Biochemist: The residue that catches my eye is a phenylalanine standing on a loop beside the target's strands. What are we fitting against it?

Structural biologist: A 63-residue helical minibinder, and the target is a putative secreted protein from Oxalobacteraceae. Every structure and every verdict on binding here is computed, not measured.

Biochemist: The target sequence is MGWKKSLGAALLSMACVQAWATTLSVTPTPAVTTQGSTISVAVNLSDVIDLSTYQFSLSYDQRMLHFTGYTAGGFLSSGGAMTDEFYSFETPNSISFVTGIAFGGASVSGSGTLAYFTFDTVAAGYSGLTLSDVLLLNTNGGDIATTIGNSAVTVQVPTGDVPEPASWMLIGAGLVAAGALRRRRVSASAAMA

The starting binder is DDEEEKEKKKAEIKKILADHARAFTRFLAFLAKKGLSLEEFQFLKSIYKEKTDLLIEEYDKIQ

How do they meet?

Structural biologist: That loop residue is the target's Phe103. The binder lays two helices across the neighbouring strands, covering the target's Phe89, Phe97 and Ile101, with polar contacts to its Gln55, Asp84, Ser88, Asp133 and Asp143. Each round modifies the current lead and is judged against it.

Biochemist: We begin in the binder's first helix, with Leu17 to Phe. What happens?

Structural biologist: It ranks worse. Leucine rests on the target's Phe89, and the ring reaches Phe97 as well. But in the second helix, binder Tyr48 loses target Ser88 and binder Thr52 loses Phe89. The added bulk may nudge that helix away, so the starting design stays.

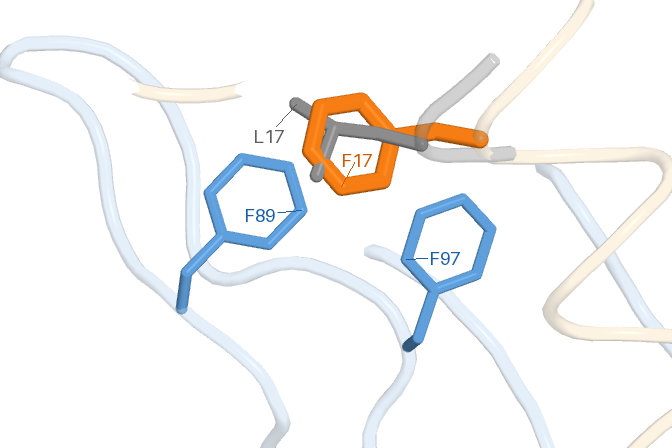
Leu17 to Phe near target Phe89 and Phe97, with the old side chain gray, the new one orange and target residues blue. Dashes in these pictures mark polar contacts in a single prediction; only those that persist from model to model count as bonds in the text.

Biochemist: What about Arg26 to Glu, on the same helix?

Structural biologist: That is predicted to bind more weakly. Arginine lies against the target's Leu135 and forms a salt bridge with its Asp143. Glutamate only grazes the leucine and loses the bridge, and its negative charge probably repels the aspartate. Binder Leu38 also slips off target Phe103.

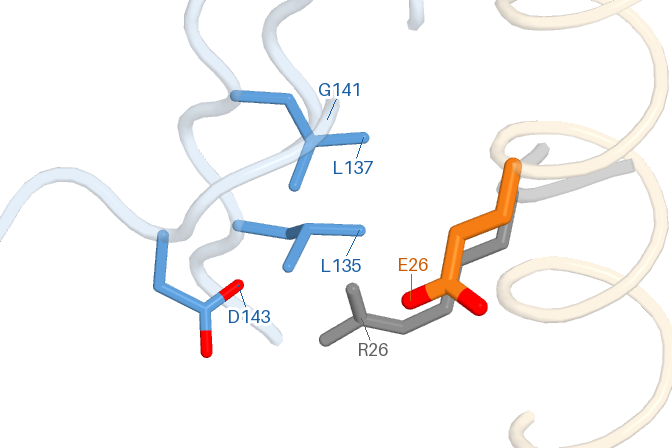
Arg26 to Glu, with target Leu135, Leu137, Gly141 and Asp143.

Biochemist: And its neighbour, Thr25 to Trp?

Structural biologist: It scores far below the current lead. Threonine nestles against the target's Gln55 and hydrogen bonds to it. With tryptophan, the binder cannot be placed reliably, so there are no new contacts to read. My inference is that the indole is too big for this spot.

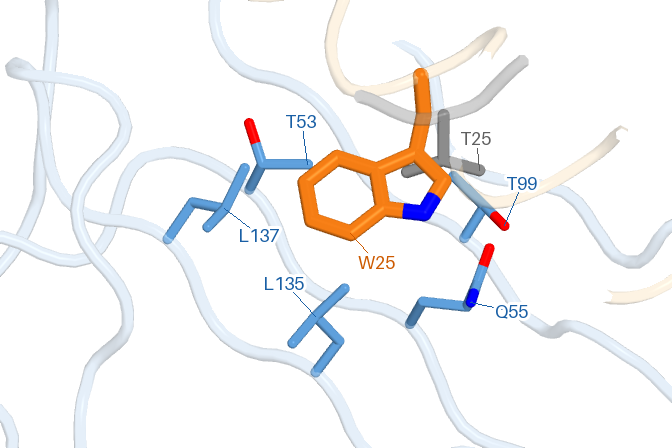
Thr25 to Trp, with target Thr53, Gln55, Thr99, Leu135 and Leu137.

Biochemist: On the second helix, how does Phe41 to Tyr fare?

Structural biologist: It is predicted to bind more tightly and becomes the current lead. Phenylalanine sits against the target's Asp84, Ile101 and Phe103. Tyrosine keeps Asp84 and Phe103 and adds a hydrogen bond to the aspartate, while binder Gln42 gives up its own. A ring with a hydroxyl seems well suited to this border between oily and charged surface. Elsewhere, binder Tyr59 gains target Thr91, and binder Leu38 leaves Phe103.

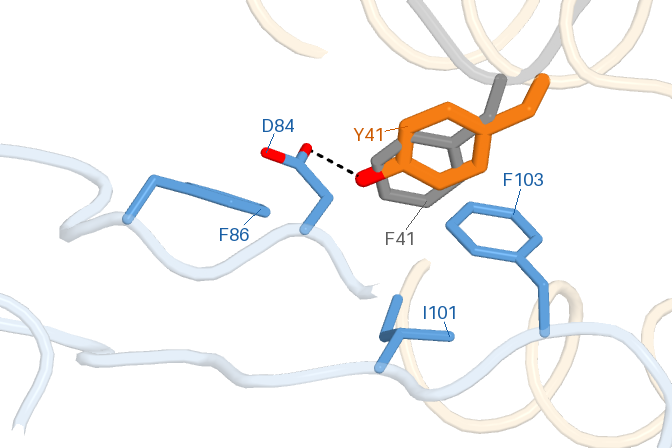
Phe41 to Tyr, with target Asp84, Phe86, Ile101 and Phe103.

Biochemist: Now a combination: Ala21 to Tyr and Arg22 to Gln in the first helix, with Tyr48 to Val in the second.

Structural biologist: Together they rank worse. Tyr21 spreads from alanine's contact with target Phe97 onto Ser88 and Phe89, and Gln22 finds target Leu135, where arginine was only brushing the surface. Val48, however, loses the tyrosine's packing and hydrogen bond with Ser88, and binder Leu17 and Thr52 come off Phe89. Those losses could outweigh the gains, but no single substitution can be blamed.

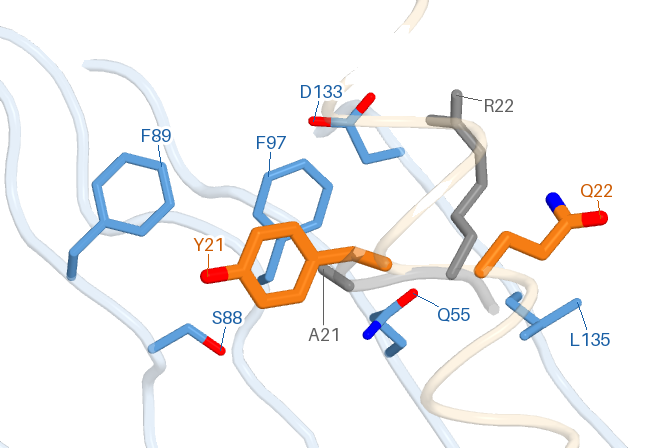
Ala21 to Tyr and Arg22 to Gln, with target Gln55, Ser88, Phe89, Phe97, Asp133 and Leu135.

Biochemist: What does Leu17 to Asn do?

Structural biologist: It is predicted to be severely damaging. Asparagine still touches the target's Phe89, and although binder Tyr59 loses target Thr91, the contacts hardly explain so large a drop. An amide may be costly to strip of water beside an aromatic ring, and asparagine is also a poorer helix former than leucine.

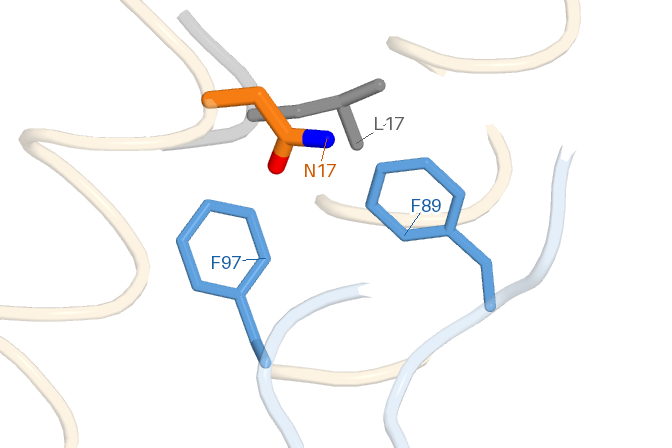
Leu17 to Asn, with target Phe89 and Phe97.

Biochemist: And Ala32 to Ile, toward the end of the first helix?

Structural biologist: This scores above the current lead and replaces it, with Tyr41 retained. By now alanine merely skims the target loop at Ala102, Gly104 and Gly105. Isoleucine reaches Phe103, plausibly covering hydrophobic surface that a methyl group leaves open. The gain comes despite binder Lys33 losing its packing on target Thr139.

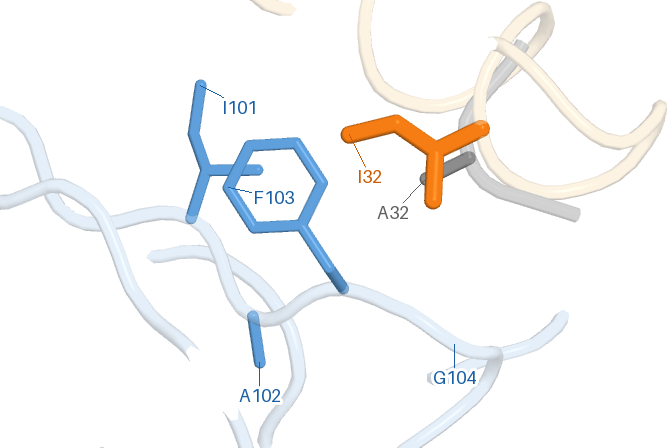
Ala32 to Ile, with target Ile101, Ala102, Phe103 and Gly104.

Biochemist: How about Thr52 to Ile, in the second helix?

Structural biologist: The design ranks worse. Either side chain leans on the target's Phe89, so the extra hydrophobicity brings no new partner, and binder Tyr59 parts from target Thr91. A bulkier branched residue may shift the helix a little, though the contacts leave the cause uncertain.

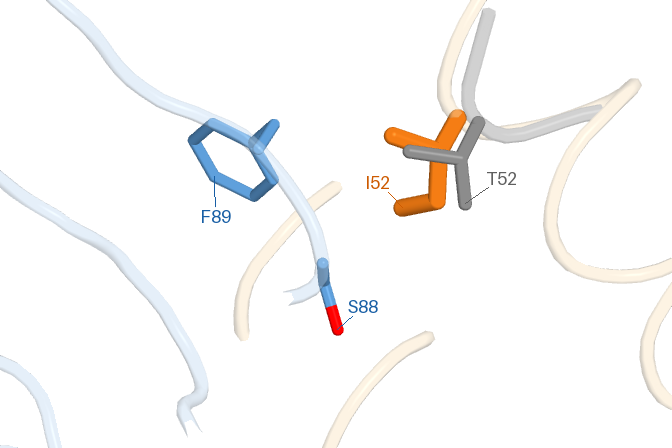
Thr52 to Ile, with target Ser88 and Phe89.

Biochemist: And Gln42 to Lys, on that helix too?

Structural biologist: It is predicted to be tolerated, with no real change, so the current lead stands. The glutamine has had no stable target partner since Tyr41 arrived, and lysine finds none either.

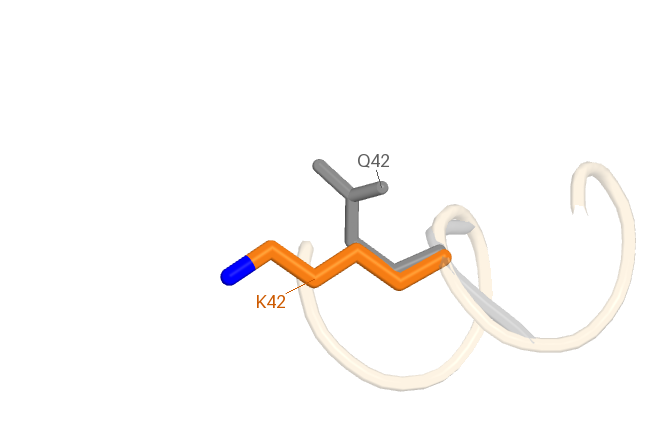
Gln42 to Lys, with no target residue close enough to be drawn.

Biochemist: What comes of Ala21 to Lys, Ile32 to Glu and Tyr59 to Leu together?

Structural biologist: They rank far worse, and the prediction settles on no dependable arrangement. The original residues touch the target's Phe97, Phe103 and Thr91, respectively. Putting charges against those phenylalanines is a likely problem, but the effect cannot be divided among the substitutions.

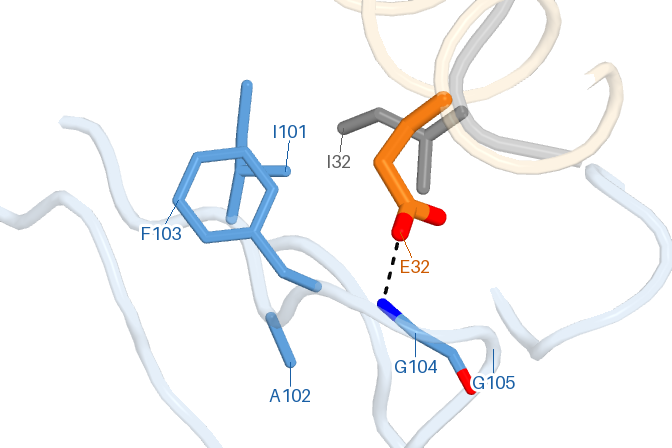
Ile32 to Glu, with target Ile101, Ala102, Phe103, Gly104 and Gly105.

Biochemist: Within the first helix, what of Ala18 to Glu, Arg22 to Met and Thr25 to Phe?

Structural biologist: Weaker binding is predicted. Glu18 keeps alanine's contact with target Phe97, and Met22, like the arginine, makes only glancing contact. Phe25 covers a broad patch of target, including Thr53, Gln55, Thr99, Leu135 and Leu137, but forfeits the hydrogen bond to Gln55, while binder Ile32 loses target Phe103. A large ring here may prop up the helix, which would fit the tryptophan result, although the other substitutions could contribute.

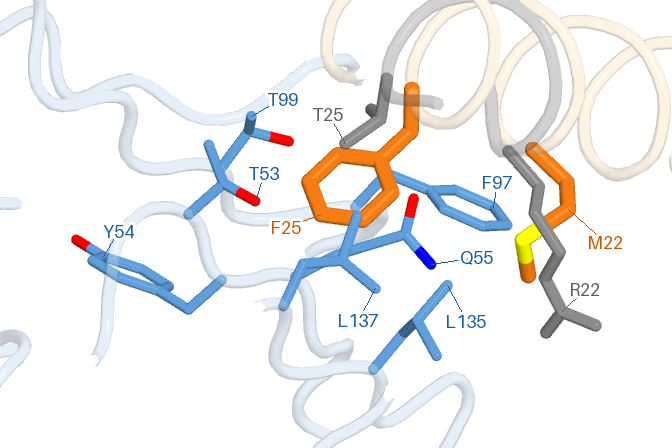
Thr25 to Phe and Arg22 to Met, with target Thr53, Tyr54, Gln55, Phe97, Thr99, Leu135 and Leu137.

Biochemist: Then Leu17 to Ala in the first helix, with Leu38 to Phe and Lys49 to Asp in the second?

Structural biologist: The set is predicted to be advantageous, and all three join Tyr41 and Ile32 in the current lead. Ala17 touches both target Phe89 and Phe97 despite being smaller, perhaps because the helix settles closer. Phe38 keeps leucine's contact with target Met82 and adds Phe103. Position 49 has no lasting target contact before or after. Binder Tyr59 gains Phe89, while binder Leu28 leaves target Ile101 and binder Lys45 loses its salt bridge to target Asp84. The credit belongs to the combination.

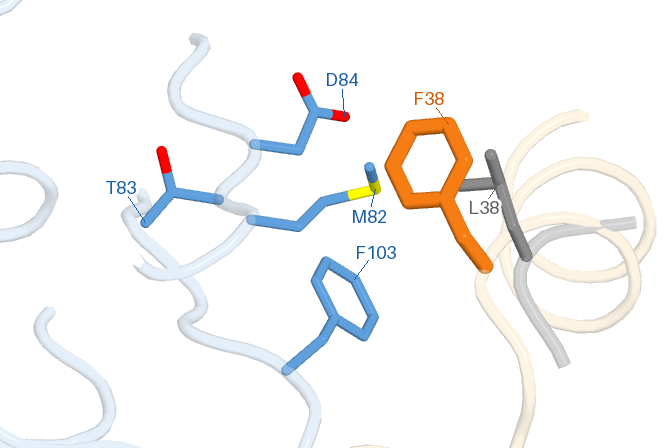
Leu38 to Phe, with target Met82, Thr83, Asp84 and Phe103.

Biochemist: What does Ala18 to Arg bring to the first helix?

Structural biologist: It scores about level, and alanine stays. Arginine keeps the contact with target Phe97 and adds a salt bridge to target Asp133, while binder Lys14 and Arg22 gain hydrogen bonds. Such polar contacts may only just repay the cost of displacing water and restraining flexible side chains.

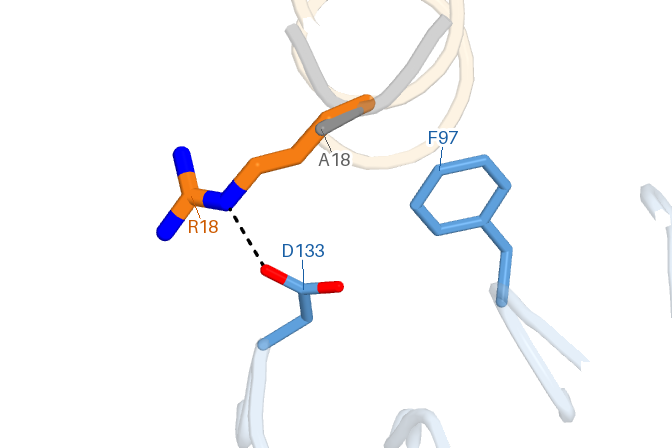
Ala18 to Arg, with target Phe97 and Asp133.

Biochemist: And Thr52 to Met?

Structural biologist: Predicted binding is essentially unchanged, so it is not carried forward. Threonine now rests on the target's Ser88, and methionine extends to Phe89 and Phe97 too. Its flexible chain may fit more easily than isoleucine, though the surrounding design differs. The contacts don't reveal why the wider reach earns nothing.

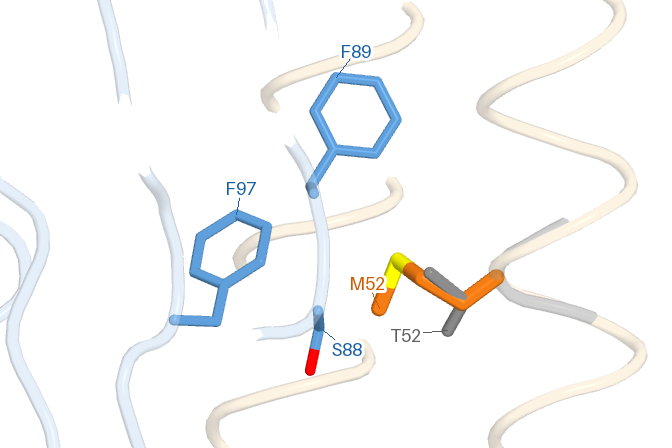
Thr52 to Met, with target Ser88, Phe89 and Phe97.

Biochemist: How does Lys34 to Gln, in the first helix, turn out?

Structural biologist: It ranks about the same, and lysine remains. Neither residue engages the target consistently, which probably explains the indifference.

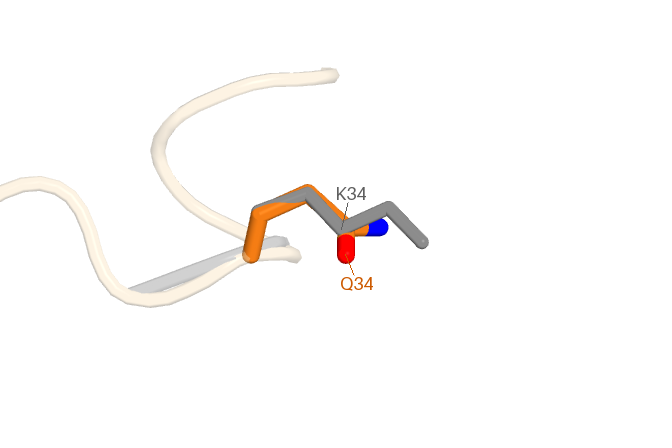
Lys34 to Gln, with no target residue close enough to be drawn.

Biochemist: So which design is best overall?

Structural biologist: The one carrying Leu17 to Ala, Ala32 to Ile, Leu38 to Phe, Phe41 to Tyr and Lys49 to Asp. It ranks far better than the start, and its interface is predicted with confidence.

Its sequence is DDEEEKEKKKAEIKKIAADHARAFTRFLAFLIKKGLSFEEYQFLKSIYDEKTDLLIEEYDKIQ

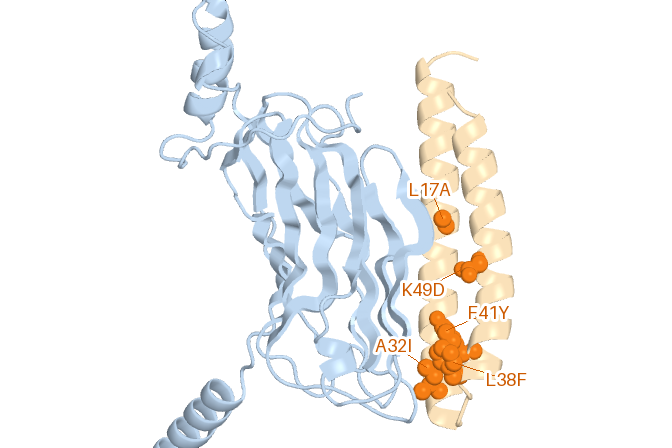
The final complex, with the target pale blue, the binder pale orange and side chains that differ from the start as orange spheres.

Biochemist: What does this target want from a binder?

Structural biologist: The predictions favor hydrophobic cover around the target's Phe103, from binder Ile32, Phe38 and Tyr41, with the tyrosine also hydrogen bonding to target Asp84. Over the target's Phe89 and Phe97, the best design uses small nonpolar residues at binder positions 17, 18 and 21, with Ile56 and Tyr59 also against Phe89. It keeps specific polar pairs: binder Thr25 with target Gln55, binder Arg26 with target Asp143, and binder Tyr48 with target Ser88.

On the binder, the predictions argue against large rings at 25, phenylalanine or asparagine at 17, an acid at 26, isoleucine at 52 and, less certainly, charges at 21 and 32. Positions 34 and 42 accept the polar swaps tried. Extra contacts alone do not improve predicted binding, and the favored side chains suit their patch while leaving both helices seated.